# Design review: nanobody variants against a DUF7716 protein

The target is a DUF7716 domain-containing protein from Gammaproteobacteria, and the sequence used here may be one domain of it. The binding site spans helices, strands and loops. It is rich in acidic side chains and also offers several tyrosines, a lysine and a hydrophobic patch on a helix.

Target sequence: MKLINVITDRSSLDESYTIYATTPWTKNSECVVEYEPDDGALPDAAKINGMKYFIEVFLLNEFVEGWLANSNVKPSDEEICQRVIYYAQNDA

The binder is a nanobody (VHH) of 116 residues.

Starting sequence: QLQLVESGGGLVQAGGSLRLSCTASGSTHNMGWFRQGPGKEREFVAYIIVRRGSKAYADSVKGRFTISRDNAKNTLYLQMNSLKSEDTAVYYCAARPKEDRSLYVWGKGTRVTVSS

In silico complex, binder last:
Amino acid sequence: MKLINVITDRSSLDESYTIYATTPWTKNSECVVEYEPDDGALPDAAKINGMKYFIEVFLLNEFVEGWLANSNVKPSDEEICQRVIYYAQNDA
Amino acid sequence: QLQLVESGGGLVQAGGSLRLSCTASGSTHNMGWFRQGPGKEREFVAYIIVRRGSKAYADSVKGRFTISRDNAKNTLYLQMNSLKSEDTAVYYCAARPKEDRSLYVWGKGTRVTVSS
Repeated sequence: MKLINVITDRSSLDESYTIYATTPWTKNSECVVEYEPDDGALPDAAKINGMKYFIEVFLLNEFVEGWLANSNVKPSDEEICQRVIYYAQNDA
Repeated sequence: QLQLVESGGGLVQAGGSLRLSCTASGSTHNMGWFRQGPGKEREFVAYIIVRRGSKAYADSVKGRFTISRDNAKNTLYLQMNSLKSEDTAVYYCAARPKEDRSLYVWGKGTRVTVSS
């Protein structure tokens, strides 16, 4: 899955799951959406593909909702994706 | 090395309240609560972003549950009001350590049972 598509389709995602993505993070990064393992390690799908923790789905949703509520102009999917990547790098 | 210890679970009647606590042994990035009901996967309940103090809640608990943190005690709280039978679960504290947010640490859990 491409990171921009997962972020765009975030309402279909299970909030209890976590997004893992290949670094450096871009809109075209490969990603998976996985249940966190009980031991807190990377899920196998992320390990096999060399992916790192990106953001939990519930944090993604909370962040985007807050950002959109304060925006005067509807951002594009690409603008949302870039803002989420910045958030994941610096704040989440 | 980060350890999380939960407390405050118990048996309560529907409509009642409980307060859960989770004490962390070290610095955390973000902290939150998950729960696992019988025969279900763990589900997100509430989370606090330590740096910003902002909070997220699952839709099923909004308006009923309140997450908070006492930074001096390194303790996370979950105030649960207006409890329902579907809130019956083992509640787990979870955190990512401040020095490595690629890691996720779970507590051992505290049981909450809501009777009708």

All structures and binding outcomes here are computed, not measured. Residues are numbered sequentially along each chain, without an antibody numbering scheme. Each trial makes one mutation in the parent, meaning the best design so far, and is compared with that parent.

## Trial 1: Asn30Arg

Binder Asn30 only grazes target Leu59. The short version for Asn30Arg: likely worse binding. The variant has no reliably modelled pose, so its contacts cannot explain the result. Arginine may simply be too long for this spot, and Asn30 stays.

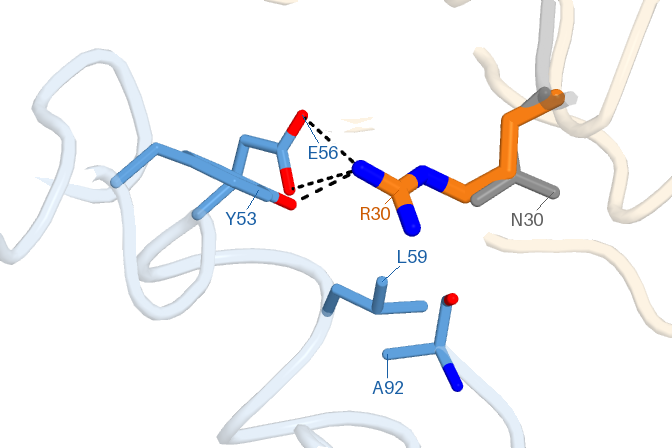
Asn30Arg, with the old side chain in gray, the new one in orange and target Tyr53, Glu56, Leu59 and Ala92 in blue. Each close-up shows one of several predicted models, with close polar atoms joined by dashes; a bond that most other predictions lack is treated as absent in the text.

## Trial 2: Tyr104Arg

Binder Tyr104 rests against target Glu36 and Gly40 and shares a backbone-to-backbone hydrogen bond with the glycine. The binder with Tyr104Arg is predicted to bind about as avidly as the parent.

Arginine forms salt bridges with target Glu36 and Glu56 but lets go of Gly40. Among other shifts, binder Glu41 loses its hydrogen bond to target Tyr17. The gains and losses plausibly cancel, and the parent keeps Tyr104.

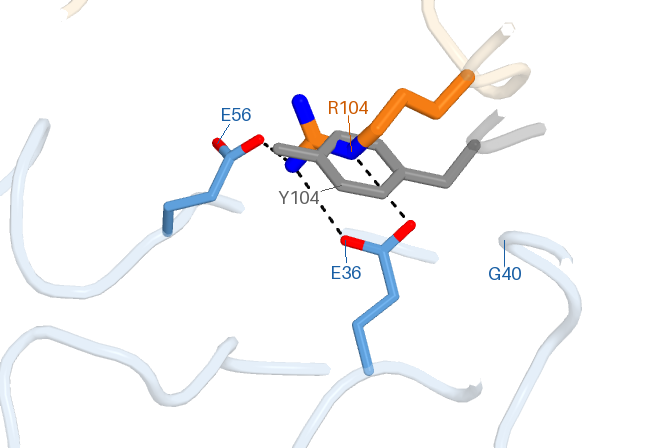
Tyr104Arg beside target Glu36, Gly40 and Glu56.

## Trial 3: Arg96Tyr

Binder Arg96 makes salt bridges with target Glu36 and Glu56 and lies against Tyr53. Predicted annotation for Arg96Tyr: strongly affinity-reducing. The variant cannot be placed on the target with confidence. A neutral ring cannot balance two carboxylates, which probably accounts for the loss, and Arg96 is retained.

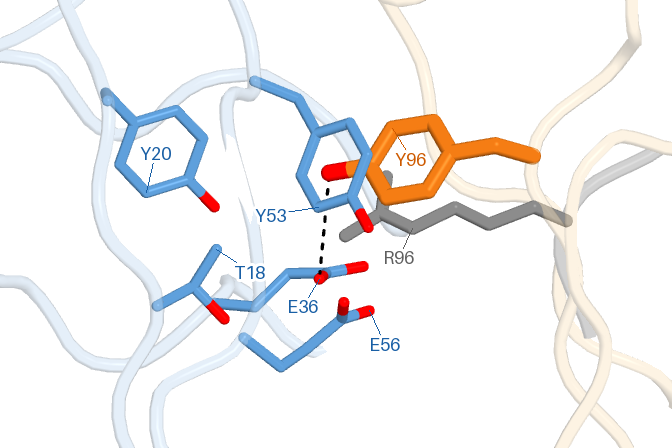
Arg96Tyr among target Thr18, Tyr20, Glu36, Tyr53 and Glu56.

## Trial 4: Ile49Val

Binder Ile49 sits against target Leu59 in the helical hydrophobic patch. Ile49Val is expected to raise affinity for the target.

Valine, one carbon smaller, keeps the contact with target Leu59 and adds one with Ala92. Binder Tyr104 gains a hydrogen bond to target Glu56 while giving up its packing against Gly40. The shorter side chain may let the surfaces settle together more comfortably. Ile49Val is carried forward.

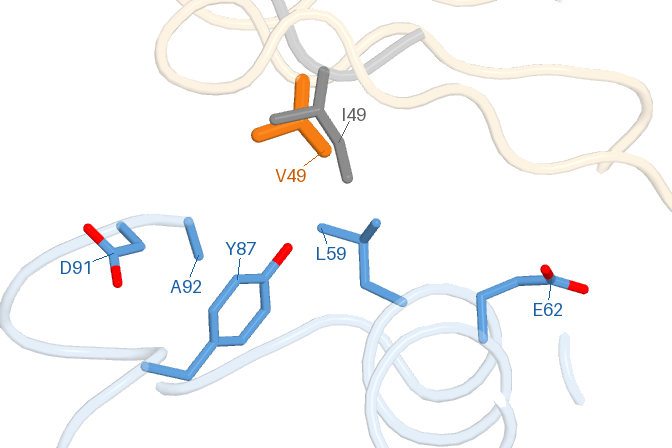
Ile49Val with target Leu59, Glu62, Tyr87, Asp91 and Ala92.

## Trial 5: Tyr104Pro

Binder Tyr104 now touches target Glu36 and hydrogen-bonds to Glu56 and the Gly40 backbone. The Tyr104Pro variant, set against the parent, is predicted to be a much weaker binder.

Proline touches target Glu36 and Gly40 but makes neither hydrogen bond, having no hydroxyl and no backbone NH. Binder Val49 also parts from target Leu59. Since arginine does without the Gly40 bond in trial 2, proline probably does additional harm by constraining the loop and falling short of Glu56. The parent is unchanged.

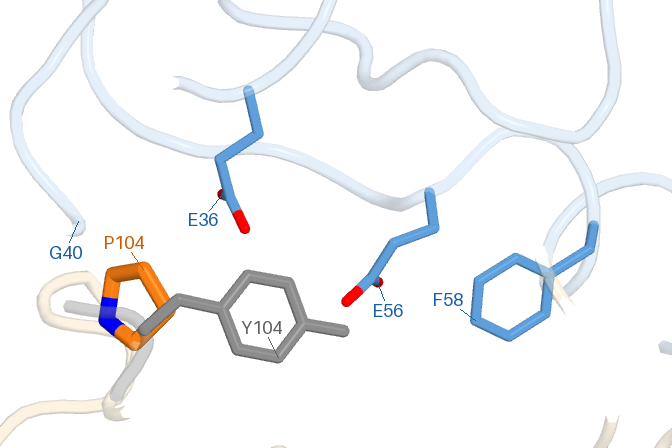
Tyr104Pro near target Glu36, Gly40, Glu56 and Phe58.

## Trial 6: Arg51Asn

Binder Arg51 lies along target Asn90 and Asp91 and hydrogen-bonds to the Asn90 backbone. In short, the prediction for Arg51Asn is worse binding. Asparagine manages only a faint contact with target Asp91. Reaching this acidic end of the target chain seems to take a long, positive side chain, so Arg51 stays.

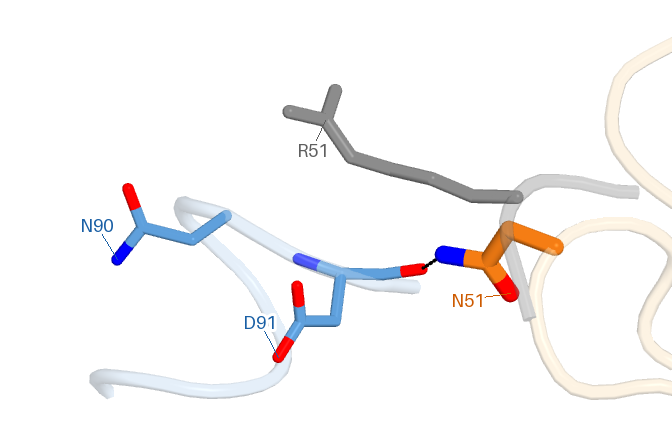
Arg51Asn next to target Asn90 and Asp91.

## Trial 7: Ser102Asp

Binder Ser102 makes only glancing contact with target Gly40 and Tyr53. The binder with Ser102Asp is expected to bind more avidly than the parent.

Aspartate nestles against target Leu42 and Lys52, forms a salt bridge with the lysine and hydrogen-bonds to the Tyr53 backbone. Binder Glu41, Arg101 and Tyr104 each lose a hydrogen bond, but the new contacts apparently outweigh these. Even on a mostly acidic site, a negative charge can suit a position that faces lysine. Asp102 joins Val49 in the parent.

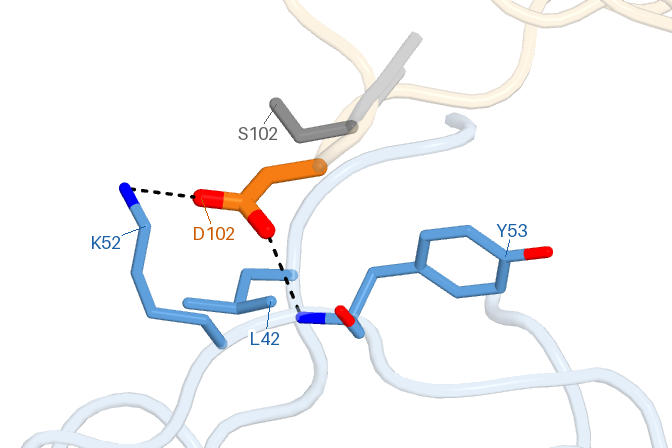
Ser102Asp with target Leu42, Lys52 and Tyr53.

## Trial 8: Asp102Trp

Binder Asp102 engages target Leu42, Lys52 and the Tyr53 backbone. Predicted annotation for Asp102Trp: strongly affinity-reducing.

Tryptophan touches only target Tyr53, and binder Trp106 loses its hydrogen bond to the backbone of target Pro37. The bulky, neutral ring cannot pair with the lysine and probably fits poorly, a cost that new hydrogen bonds elsewhere do not appear to repay. Asp102 is kept.

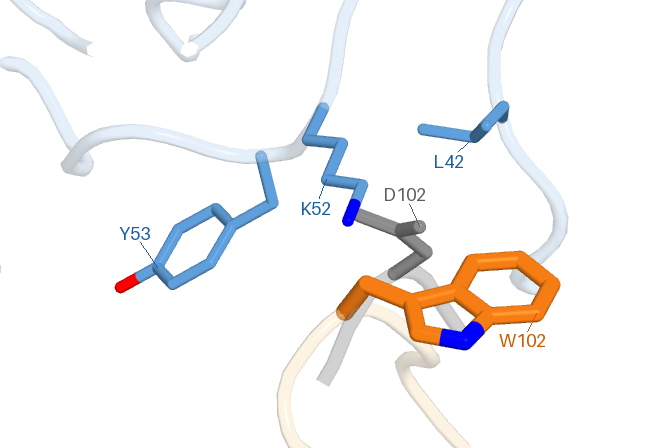
Asp102Trp with target Leu42, Lys52 and Tyr53.

## Trial 9: Tyr104Arg

This mutation returns in a parent carrying Val49 and Asp102, where binder Tyr104 touches target Glu36 and bonds to the Gly40 backbone. Tyr104Arg is expected to leave affinity essentially intact.

This time arginine keeps the backbone bond while adding salt bridges to target Glu36 and Glu56, although binder Arg42 loses contacts with target Tyr35. Binder Arg96 already pairs with both glutamates, so a second positive charge may add little. Tyr104 remains.

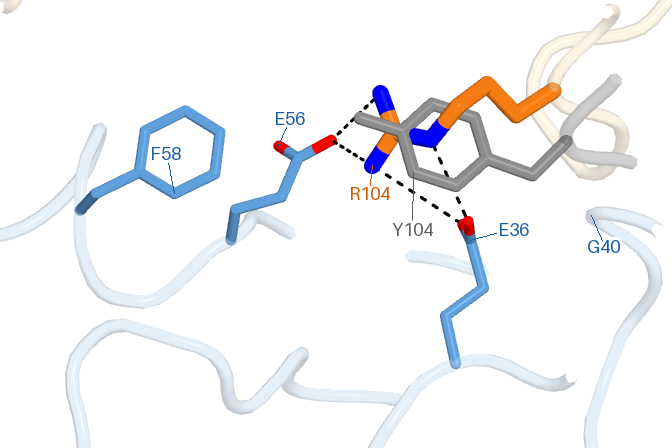
Tyr104Arg beside target Glu36, Gly40, Glu56 and Phe58.

## Trial 10: Arg96Lys

Binder Arg96 still spans target Glu36 and Glu56 while leaning on Tyr53. Set against the parent, the Arg96Lys variant is predicted to be a far weaker binder.

No dependable pose emerges, even though the charge is preserved. This suggests a need for arginine's flat guanidinium group, which reaches farther than lysine's amine and can spread hydrogen bonds across two carboxylates. The mutation is dropped.

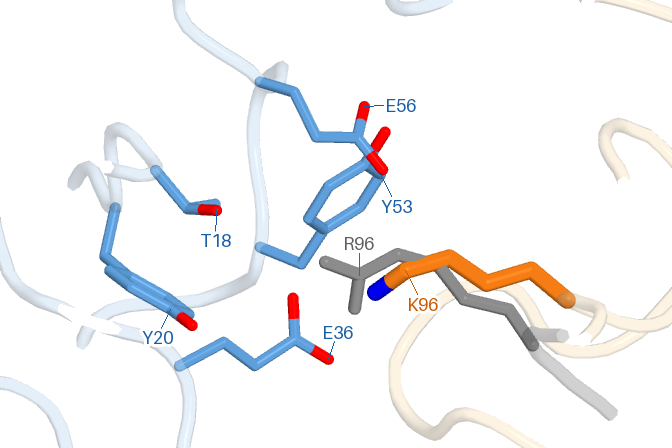
Arg96Lys among target Thr18, Tyr20, Glu36, Tyr53 and Glu56.

## Trial 11: Ala56Tyr

Binder Ala56 sits against target Glu62 on a helix. The short version for Ala56Tyr: much worse predicted binding.

Tyrosine touches target Leu59 and Glu62 and hydrogen-bonds to Tyr87. However, binder Phe44 loses its backbone hydrogen bond to target Ser16, and binder Tyr47 no longer presses against target Glu56. The large ring may win its local contacts by levering the rest of the interface out of place. Ala56 stays.

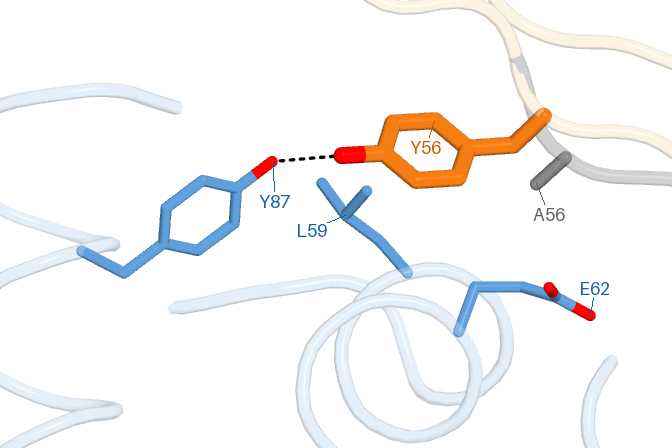
Ala56Tyr with target Leu59, Glu62 and Tyr87.

## Trial 12: Tyr47Leu

Binder Tyr47 lies against target Glu56 and Phe58 and hydrogen-bonds to the glutamate. The binder with Tyr47Leu is predicted to bind less avidly than the parent.

Leucine contacts target Phe58 and Leu59 and leaves Glu56, which picks up a hydrogen bond from binder Asn30. A branched, wholly nonpolar side chain may be a poor match for this border between hydrophobic and charged surface. Leucine is not carried forward.

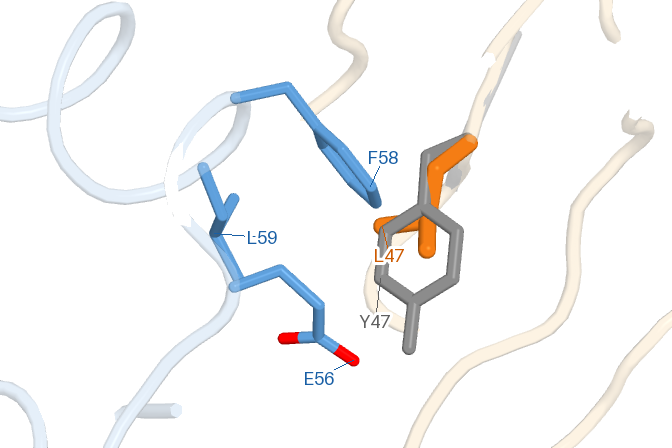
Tyr47Leu facing target Glu56, Phe58 and Leu59.

## Trial 13: Arg96Thr

Threonine replaces binder Arg96, the partner of target Glu36, Glu56 and Tyr53. Predicted annotation for Arg96Thr: strongly affinity-reducing. The modelled complex is too uncertain to yield contacts. A short, neutral side chain presumably leaves both glutamates without their countercharge, and the parent stands.

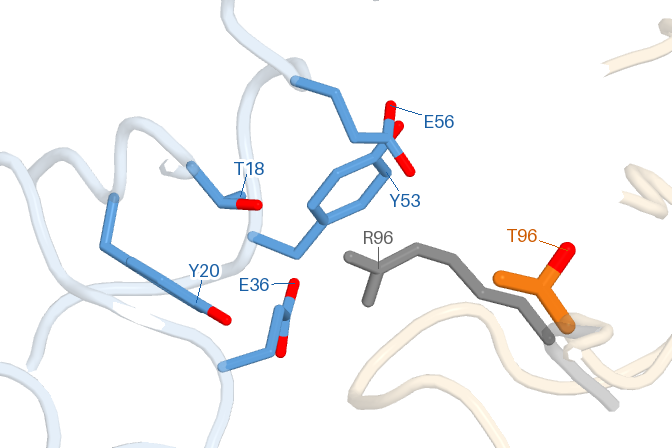
Arg96Thr laid onto the parent's pose, with target Thr18, Tyr20, Glu36, Tyr53 and Glu56.

## Trial 14: Tyr104Asn

Binder Tyr104 rests on target Glu36, with its backbone bonded to that of Gly40. Tyr104Asn is expected to lower affinity for the target.

Asparagine preserves the backbone bond, touches both target residues and adds a hydrogen bond to Glu36. Binder Arg101 and Trp106 gain hydrogen bonds too, while binder Tyr47, Val49 and Arg52 each lose a packing contact. The extra polar contacts seem unable to replace the bulk of a longer side chain. Tyr104 is retained.

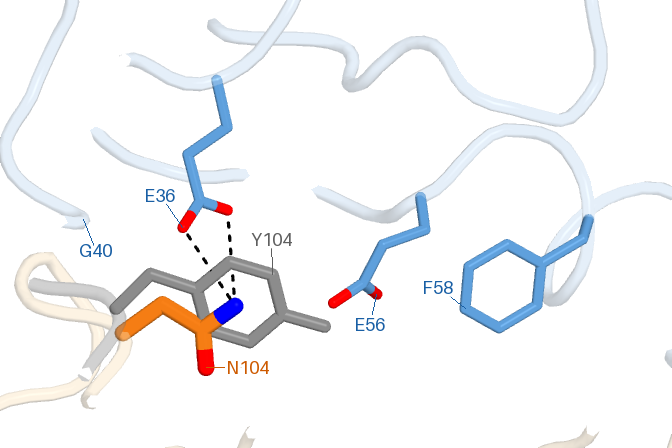
Tyr104Asn near target Glu36, Gly40, Glu56 and Phe58.

## Trial 15: Arg96Asn

This mutation puts an amide where binder Arg96 meets target Glu36, Glu56 and Tyr53. The Arg96Asn variant is computed to be a much weaker binder than the parent. Its placement on the target is unresolved. Asparagine can donate hydrogen bonds but probably lacks the reach and charge needed here, so Arg96 stays.

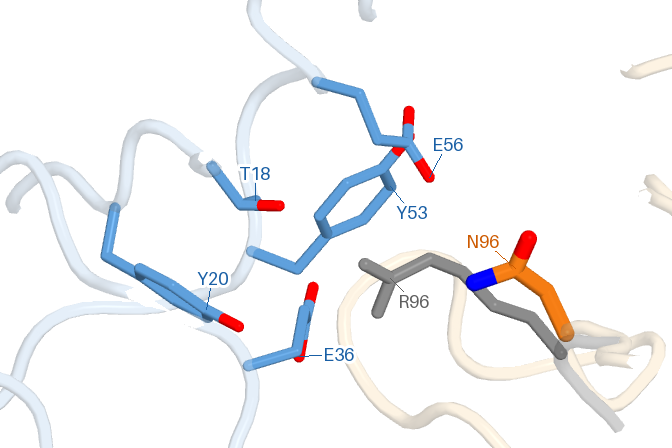
Arg96Asn superimposed on the parent's pose, with target Thr18, Tyr20, Glu36, Tyr53 and Glu56.

## Trial 16: Tyr104His

A smaller aromatic ring replaces binder Tyr104, which contacts target Glu36 and the Gly40 backbone. In short, the prediction for Tyr104His is worse binding.

Like asparagine, histidine keeps the backbone bond and hydrogen-bonds to target Glu36. Meanwhile, binder Tyr47 loses its hold on target Glu56. Because arginine is tolerated at position 104 and histidine falls behind, length may matter more than aromatic character. The parent keeps tyrosine.

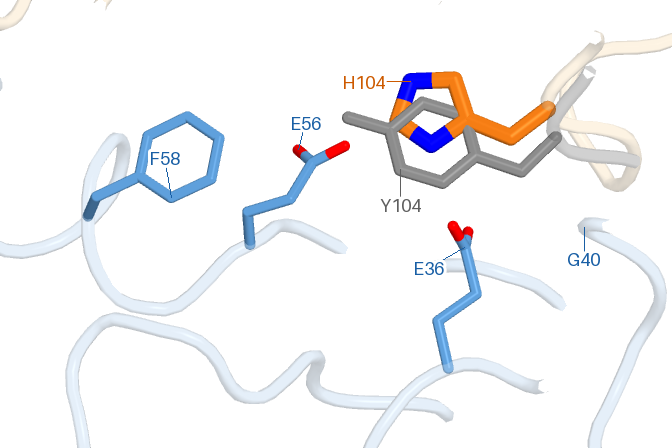
Tyr104His beside target Glu36, Gly40, Glu56 and Phe58.

## Trial 17: Tyr47Asn

Binder Tyr47 touches target Phe58 and Glu56, with a hydrogen bond to the latter. The binder with Tyr47Asn is predicted to bind more avidly than the parent.

Asparagine touches only target Phe58. Around it, binder Asn30 hydrogen-bonds to target Glu56, and binder Phe34 and Phe44 reach target Ser16 and Glu15 respectively, while binder Val49 leaves target Ala92. The Asn30 bond also appears with Tyr47Leu, so it cannot alone explain the gain. A small polar residue may let its neighbors seat better. Asn47 enters the parent.

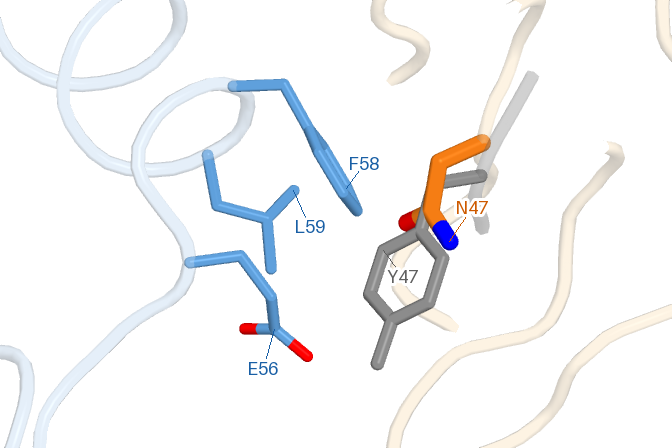
Tyr47Asn facing target Glu56, Phe58 and Leu59.

## Trial 18: Asn47Ile

Binder Asn47 has target Phe58 as its sole contact. Predicted annotation for Asn47Ile: strongly affinity-reducing.

Isoleucine touches target Phe58 and Leu59, as leucine does. Binder Phe44 parts from target Glu15 and binder Arg52 from target Tyr87, while target Asp91 trades its salt bridge with binder Arg101 for bridges with binder Arg51 and Arg52. A branched hydrophobic residue here may push the binder into a less favorable fit. Asn47 is kept.

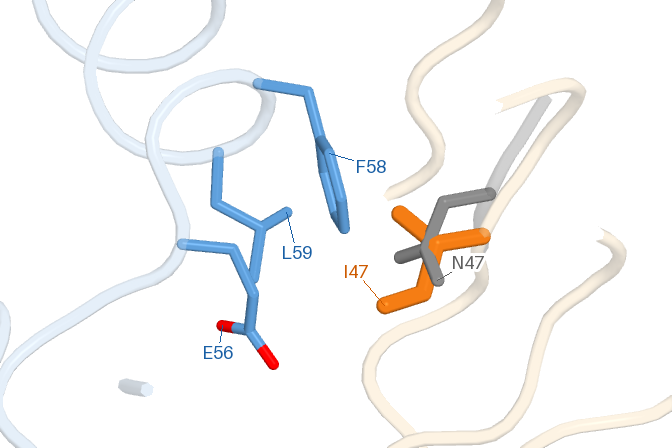
Asn47Ile with target Glu56, Phe58 and Leu59.

## Ile49Val, Ser102Asp and Tyr47Asn together

The best-ranked design in the series carries Ile49Val, Ser102Asp and Tyr47Asn. It is predicted to bind far better than the starting design, and its interface is modelled with confidence.

Final sequence: QLQLVESGGGLVQAGGSLRLSCTASGSTHNMGWFRQGPGKEREFVANIVVRRGSKAYADSVKGRFTISRDNAKNTLYLQMNSLKSEDTAVYYCAARPKEDRDLYVWGKGTRVTVSS

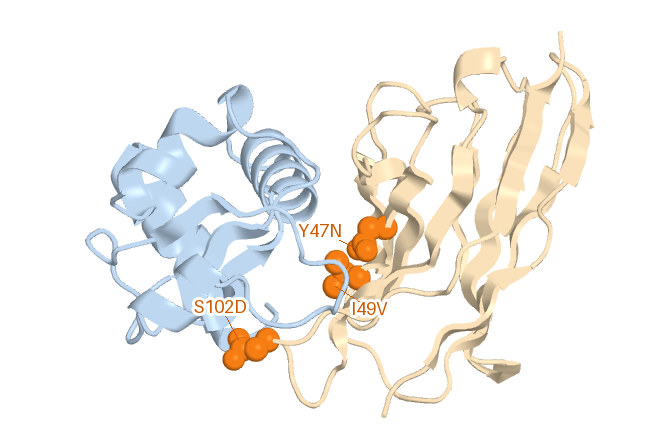
The whole final complex, with the target in pale blue, the binder in pale orange and the side chains changed by Tyr47Asn, Ile49Val and Ser102Asp as orange spheres.

## What this target wants from a binder

The predictions most clearly favor arginine at binder position 96, bridging target Glu36 and Glu56. Tyrosine, threonine, asparagine and even lysine all bring large predicted losses. They also favor aspartate at binder position 102, opposite target Lys52, and arginine over asparagine at binder position 51, near target Asp91. Charge seems most useful where it meets an otherwise unpaired partner.

Binder position 104 does best with a long side chain against target Glu36, with tyrosine and arginine about equal. Facing target Phe58, Leu59 and Glu62, the predictions prefer compact binder residues: Asn47, Val49 and Ala56. Binder Arg42, Phe44 and Trp106 hold the target loops around Ser16 and from Tyr35 to Asp38 in the model, though no trial tests them.

The predictions argue against leucine or isoleucine at binder position 47, large rings at 56 and 102, arginine at 30, and proline, asparagine or histidine at 104. Several of these add contacts and still rank lower, so the favored side chain appears to be one that suits its local partner without unsettling the rest of the interface.